A binder for this site on the NIF system FeS cluster assembly NifU N-terminal domain-containing protein had to cover exposed hydrophobic side chains while accommodating charged residues and the polar backbone of glycine-containing loops. Variants of a 63-residue helical minibinder were each compared with the template, the best design up to that point. All structures and binding outcomes described here were computed, not measured.

Target sequence: MAKYPTFLMEPFQNPKNVGEITDPDGVGTVGNASCGDIMQMFIKVNGNRISEATFKTFGCGAAIATSSILTERIKGSTIDEALKISERISKEILSQLPREKIPCFTLATNALKLAIEEYRCKQVEPHQMEEVDFLKKGAKKGR

Starting binder sequence: MSDAKLRELALELKRSGRDWRDVIREFAAANGEDPDYVLDEIMDYQERTREEKPEEFFKRFGN

Modelled complex:
């Protein structure tokens, strides 16, 4: 009989960081039609570091436990460190799960990636499209 | 009353195999609600009514 992944029991029973953030710097929402789960990650960033991270999910205990672990471990990290942490967590946790539960766990990392991408898009070009776009809606430079 | 509708939405999300955006959008339209509000409601509903108990969850990994 395969060993029960007991390290997931505590974060399932007492998840941390459940909820949303007021005025988040990034929000990622992903779903998987195969399992019917939805994951939503919220982040606050201060000085290129994640100062707050929370999640809400319409999902199973695997999604809850993973997201609780992930959000706890990325607080205080830089954005790049958080992405590396999420990949490491995926490798460590998902190797101990039944194959059919793996898609539910990847929702957390995918939601985090989307939240970070939203933040990064806001930081690169808050808005400057009129200056370079007279023919394009993408606000390219090139003129 | 709101719980009865949210239970319907939860079943559709879990069983339909459809994109959650489409399911929520259609449900919101049918009930005269904002899709973002409906999303928030179903997330909170699942959290306060979650049927899967820790022992049931971990049995699946052990069995």
């Amino acid at each position: 009989m395969a060993k029960y992944p007991t390290f997931l029991m505590e974060p399932f029973q007492n998840p941390k960081n459940v909820g949303e953030i007021t005025d988040p710097d990034g929000v990622g929402t992903v779903g998987n039609a195969s399992c019917g789960d939805i994951m939503q990650m919220f982040i606050k960033v201060n000085g290129n570091r994640i100062s707050e991270a929370t999640f809400k999910t319409f999902g199973c205990g695997a999604a809850i436990a993973t997201s609780s672990i992930l959000t706890e471990r990325i607080k205080g990290s830089t954005i790049d460190e958080a992405l590396k942490i999420s990949e490491r967590i995926s490798k460590e946790i998902l190797s101990q799960l039944p194959r059919e539960k793996i898609p539910c766990f990847t929702l957390a990392t995918n939601a985090l990636k989307l939240a970070i991408e939203e933040y990064r898009c806001k930081q690169v070009e808050p808005h400057q499209m009129e200056e370079v776009d007279f023919l394009k809606k993408g606000a390219k430079k090139g003129r | 009353m709101s719980d009865a509708k949210l239970r319907e939405l939860a079943l559709e999300l879990k069983r339909s195999g459809r994109d959650w955006r489409d399911v929520i959008r259609e449900f919101a339209a049918a009930n005269g609600e904002d899709p973002d509000y409906v999303l928030d409601e179903i997330m909170d509903y699942q959290e306060r009514t979650r049927e899967e108990k820790p022992e049931e969850f971990f049995k699946r990994f052990g069995n």

In trial 1, introducing L13M/R18V was predicted to impair binding. Binder Leu13 had rested against target Ile38 and Phe58, while Arg18 had only grazed target Ala33. The variant could not be placed reliably on the target, so contacts could not show which mutation was responsible.

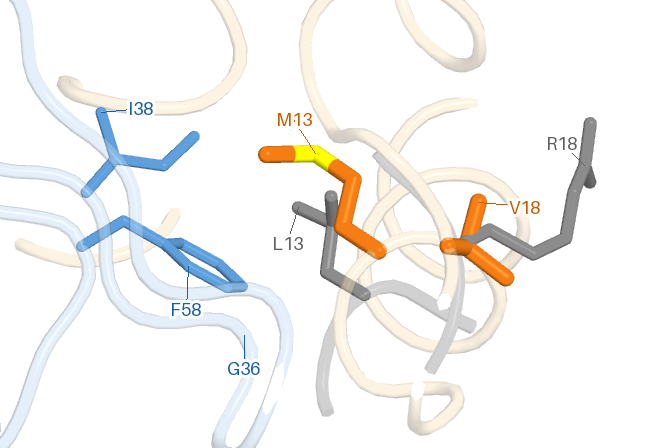
L13M/R18V near target Gly36, Ile38 and Phe58, with old side chains in gray, new ones in orange and target residues in blue. Throughout, dashed lines are the polar contacts of just the one model drawn; the text goes by what most predictions agree on, which may be fewer bonds.

With F57K in trial 2, modelled binding stayed about where it was. In the binder's fourth helix, Phe57 had contacted target Phe12, Gly61 and Ala62, whereas lysine found no stable partner. The pose shifted and binder Glu47 reached target Val18, possibly offsetting the loss.

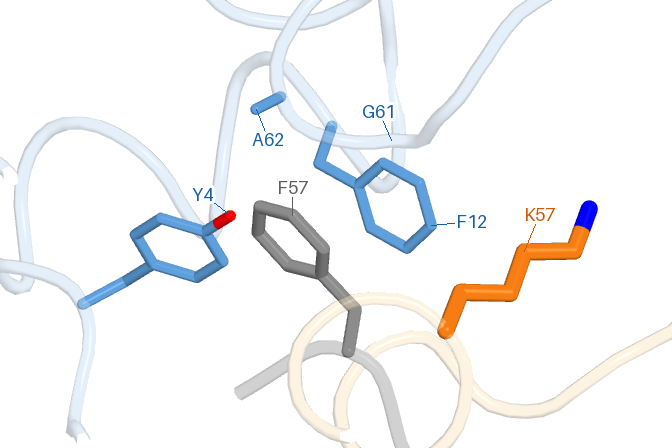
F57K with target Tyr4, Phe12, Gly61 and Ala62.

According to the model, K14R/N63Q in trial 3 probably did not alter affinity. Arginine at binder position 14, in the first helix, kept the salt bridge to target Asp37 and the contact with target Phe58, suggesting that either cation could serve. The binder's terminal residue lost only a marginal contact with target Met1.

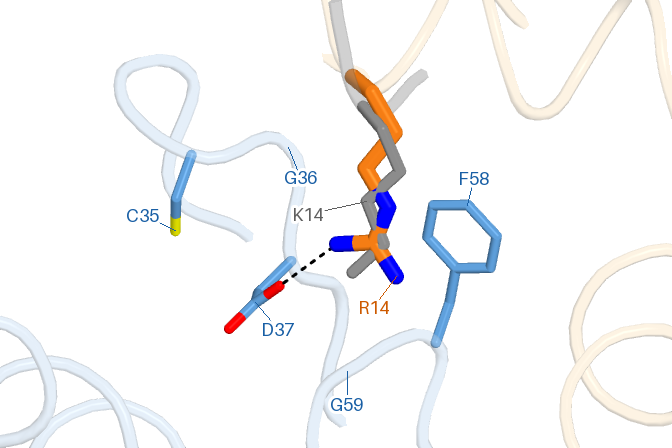
K14R with target Gly36, Asp37 and Phe58.

When introduced in trial 4, M43L/R60Q improved predicted binding, and the variant became the template. Leu43, in the binder's third helix, kept methionine's contacts with target Ile38, Lys56, Thr57 and Phe58 and added Gln40. R60Q removed a positive charge near target Lys101. Better packing, reduced repulsion or the accompanying shift in pose could each have contributed.

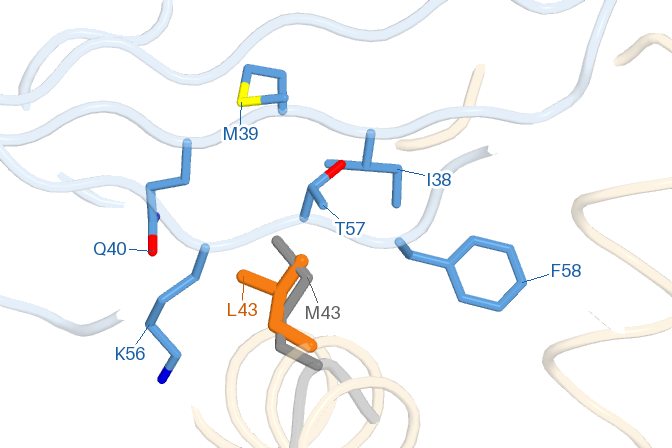
M43L with target Ile38, Gln40, Lys56, Thr57 and Phe58.

For D44M in trial 5, computed binding remained much the same. Binder Asp44 had formed a salt bridge with target Lys56, which methionine merely brushed. Binder Asp40 took over the pairing, which may have compensated.

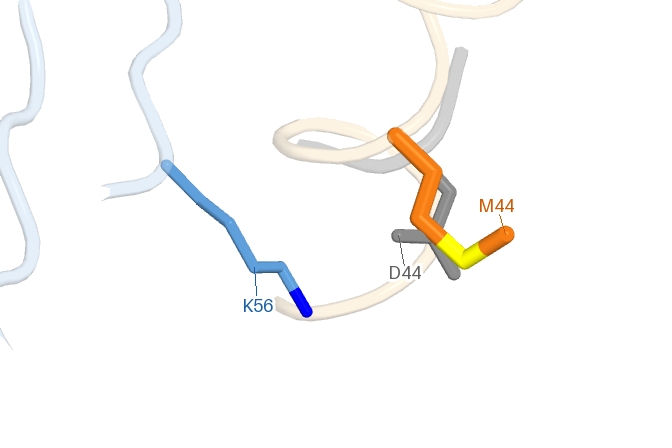
D44M beside target Lys56.

In trial 6, the binder mutation F58R probably left modelled affinity unchanged. The ring's contact with target Phe12 gave way to an arginine contact with target Met1, suggesting that this template did not depend on an aromatic residue there.

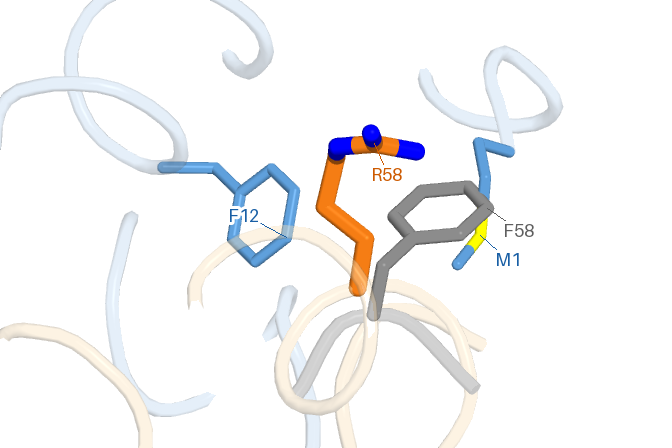
Binder F58R with target Met1 and Phe12.

Introducing W20Y/Q46A in trial 7 was predicted to improve binding, and both mutations were carried forward. In the binder's second helix, Tyr20 covered target Thr29, Gly31 and Ile38, a smaller area than tryptophan had. Binder Ala46 still met target Phe58 but lacked glutamine's hydrogen bonds to the backbone of target Thr57 and Gly59. The pose shifted, and binder Arg50 bonded to the Thr57 backbone instead and lay against target Ile64. The smaller side chains may have allowed better seating, although their effects were not separated.

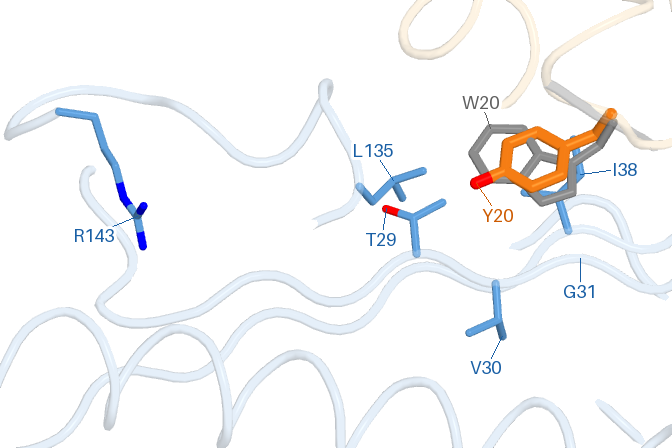
W20Y with target Thr29, Val30, Gly31, Ile38 and Leu135.

With G17V/R21F in trial 8, predicted binding got worse. Binder loop position 17 still only skimmed target Ala33, while position 21 exchanged target Leu135 for Ala139. The binder moved and its Lys14 lost contact with target Cys35 and Gly36, so the cost may have been indirect.

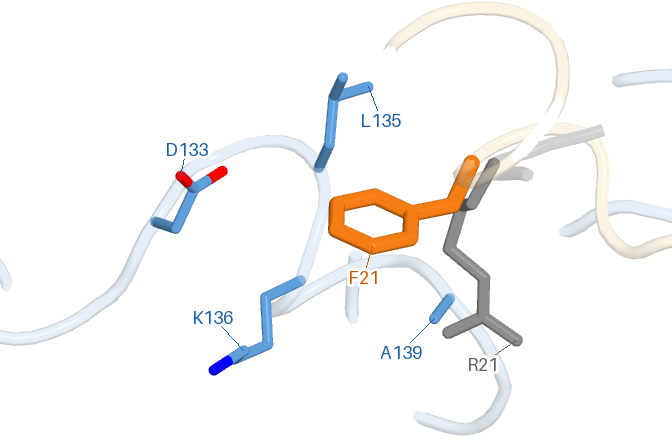
R21F with target Leu135 and Ala139.

Per the model, K14Y in trial 9 probably lowered affinity. Binder Lys14 had paired with target Asp37, hydrogen-bonded to the backbone of target Cys35 and lain along target Gly36 and Phe58. In a shifted pose, tyrosine scarcely reached Cys35 and Gly36. Given the tolerance of arginine, this loop and the adjoining strand appeared to favor a long, positively charged partner.

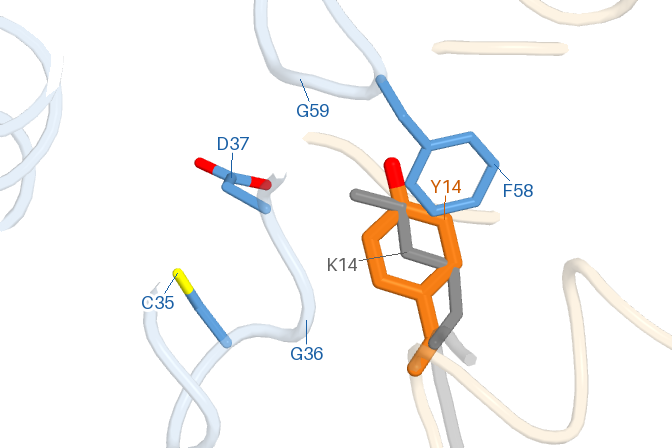
K14Y with target Cys35, Gly36, Asp37 and Phe58.

When introduced in trial 10, F57Y improved computed binding and was retained in the template. The binder's ring stayed against target Phe58, and the added hydroxyl formed a hydrogen bond to the backbone of target Gly59. Glycine leaves its backbone accessible, and satisfying that polar group without giving up aromatic packing plausibly explained the gain.

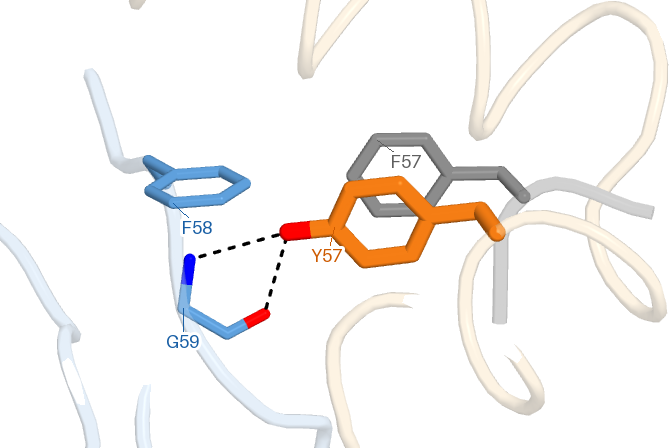
F57Y with target Phe58 and Gly59.

In the case of L39K, trial 11, modelled binding weakened. Leu39 in the binder's third helix had packed against target Ile38, whereas lysine made only glancing contact with target Thr29 and Gln40. A charged side chain was presumably a poor cover for this hydrophobic strand residue.

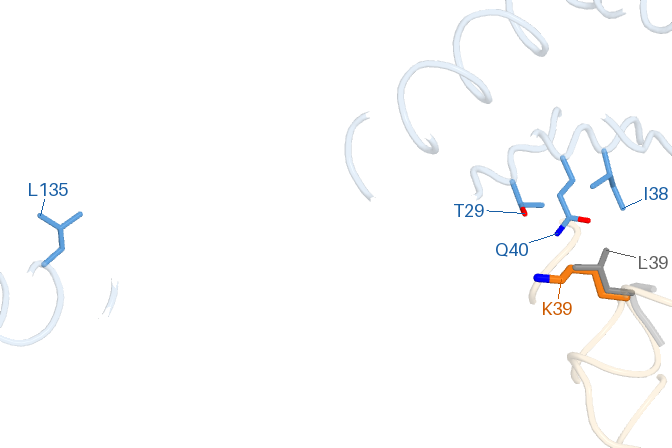
L39K with target Thr29, Ile38 and Gln40.

In trial 12, the model indicated that D19A/A46S probably reduced affinity. Binder position 19 remained at the fringe of target Ala33, while Ser46 kept the contact with target Phe58 and added a hydrogen bond to the target Thr57 backbone. These contacts did not explain the decline.

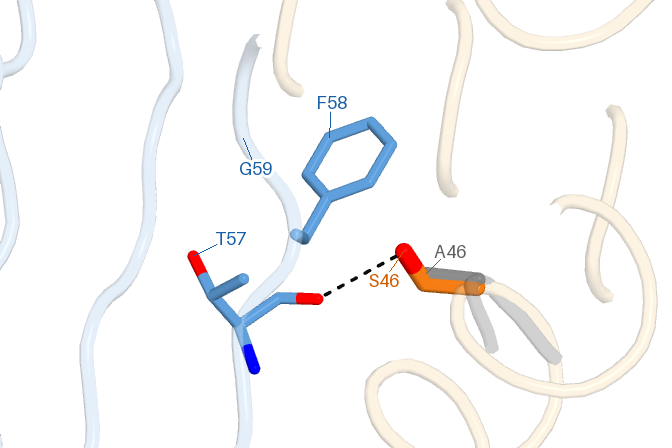
A46S with target Thr57, Phe58 and Gly59.

Introducing K14L/Y57S in trial 13 was predicted to impair binding severely. Binder Leu14 still touched target Phe58 but could bond with neither target Asp37 nor Cys35. Binder Ser57 lost both the packing against target Phe58 and the bond to Gly59, and the pose changed. Removing polar anchors from two helices at once may have accounted for the size of the loss.

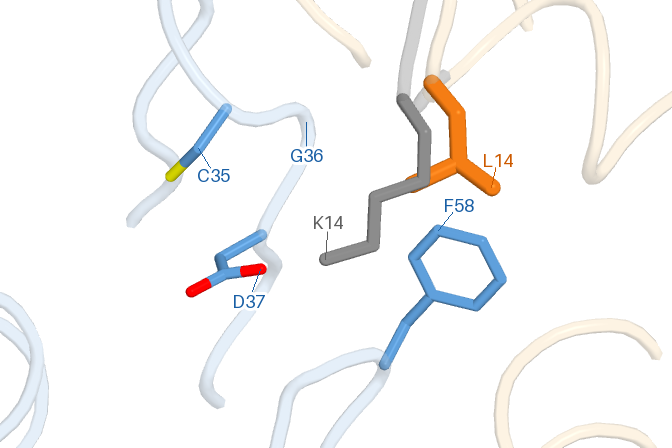
K14L with target Cys35, Gly36, Asp37 and Phe58.

With L13G/L39I in trial 14, computed binding became far worse. Glycine at binder position 13 had no side chain to cover target Ile38 and Phe58. Binder Ile39 also lost target Ile38 and only grazed Gln40. The loss of hydrophobic packing from both leucines was the likely cause, though their shares were unknown.

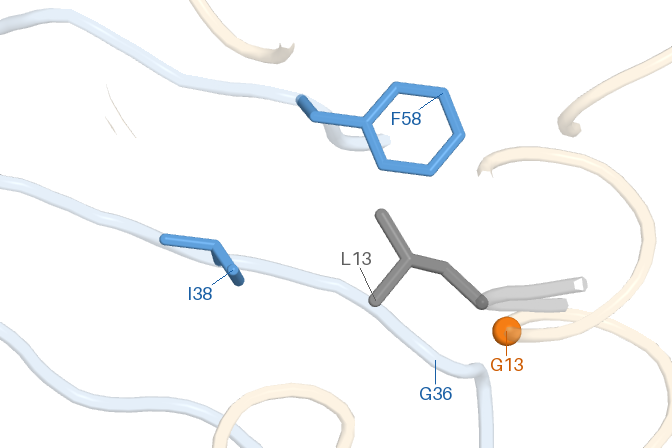
L13G with target Gly36, Ile38 and Phe58.

According to the model, L13F/F61A in trial 15 probably lowered affinity greatly. Binder Phe13 still contacted target Ile38 and Phe58, but Ala61 no longer reached the latter. The pose shifted, separating binder Leu39 from target Ile38 and binder Tyr57 from target Phe58. Extra bulk at position 13, the missing ring at 61, or both could have disturbed the fit.

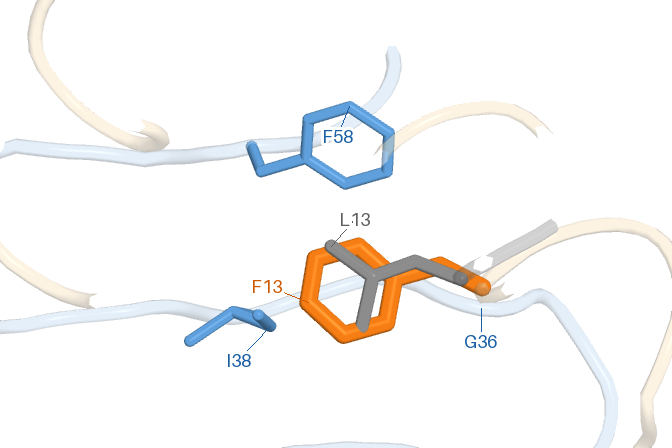
L13F with target Gly36, Ile38 and Phe58.

When introduced in trial 16, G17L had no appreciable effect on predicted binding. The binder's loop glycine had been in marginal contact with target Ala33, and leucine reached target Ser34. That small polar residue probably offered little hydrophobic surface to bury.

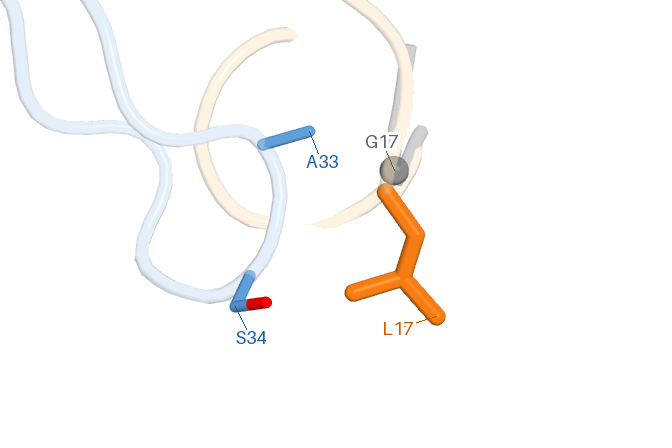
G17L with target Ala33 and Ser34.

For G17L/P35W in trial 17, modelled binding stayed near that of the template. Binder Leu17 again met target Ser34, and Trp35 lay against target Lys140, where proline had made no lasting contact. Extending the edge of the interface in this way brought no evident benefit.

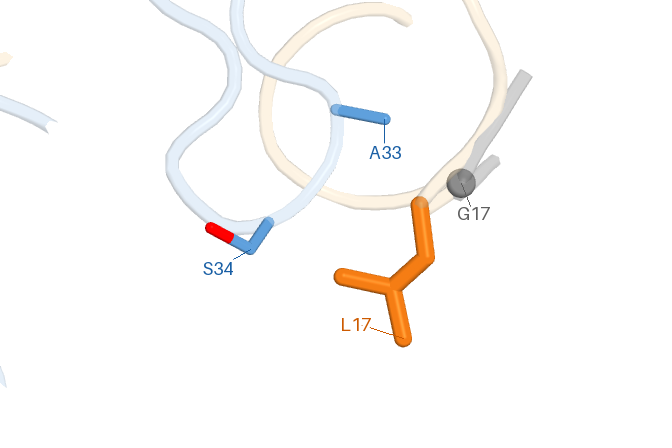
G17L, from G17L/P35W, with target Ala33 and Ser34.

Per the model, Y57K in trial 18 probably decreased affinity. Binder Lys57 lost tyrosine's contacts with target Phe58 and Gly59 and only brushed target Phe12. In the altered pose, binder Phe61 also left target Phe58. Lysine had been tolerated in trial 2, but there it replaced a differently seated phenylalanine with no hydrogen bond to lose.

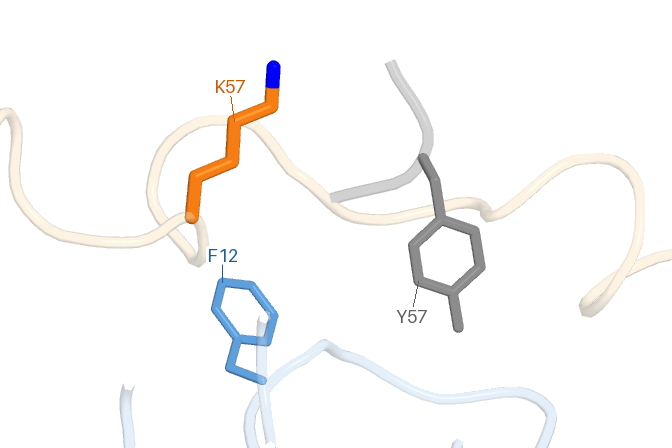
Y57K near target Phe12, with the old binder superimposed on the new pose.

The best design overall was that of trial 10, carrying W20Y/M43L/Q46A/F57Y/R60Q. It was predicted to bind far better than the starting binder, and its interface was modelled with confidence.

Final binder sequence: MSDAKLRELALELKRSGRDYRDVIREFAAANGEDPDYVLDEILDYAERTREEKPEEYFKQFGN

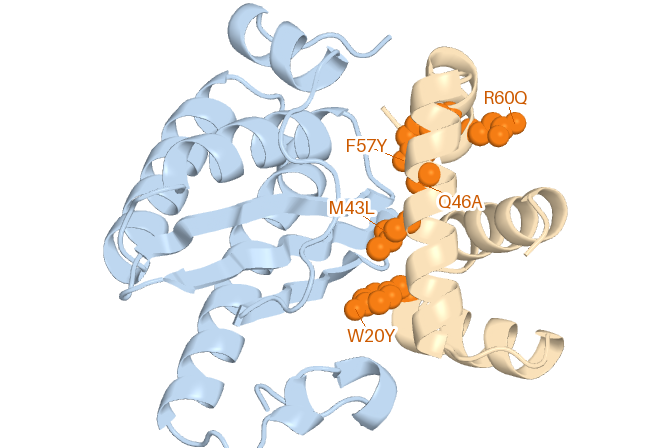
The final complex, with the target in pale blue, the binder in pale orange and side chains that differ from the start as orange spheres.

The predictions favored a hydrophobic cover over target Ile38 and Phe58, supplied by binder Ala10, Leu13, Tyr20, Leu39, Leu43, Ala46, Tyr57 and Phe61. Leucine at 39 was supported by a single mutation, whereas the preferences for leucine at 13 and 43, tyrosine at 20, alanine at 46 and an aromatic ring at 61 rested on paired changes, as did that for a neutral residue at 60. Around this core, they favored a long cation at binder position 14 for target Asp37 and a tyrosine at 57 for the target Gly59 backbone. Binder Arg50 bonded to the target Thr57 backbone, and target Lys56 could pair with an aspartate at either binder position 44 or 40.

Added bulk at binder positions 17 and 35 earned no predicted gain. The changes to avoid were those that uncovered target Ile38 or Phe58, placed lysine at binder position 39, removed the positive charge at 14 or replaced the tyrosine at 57.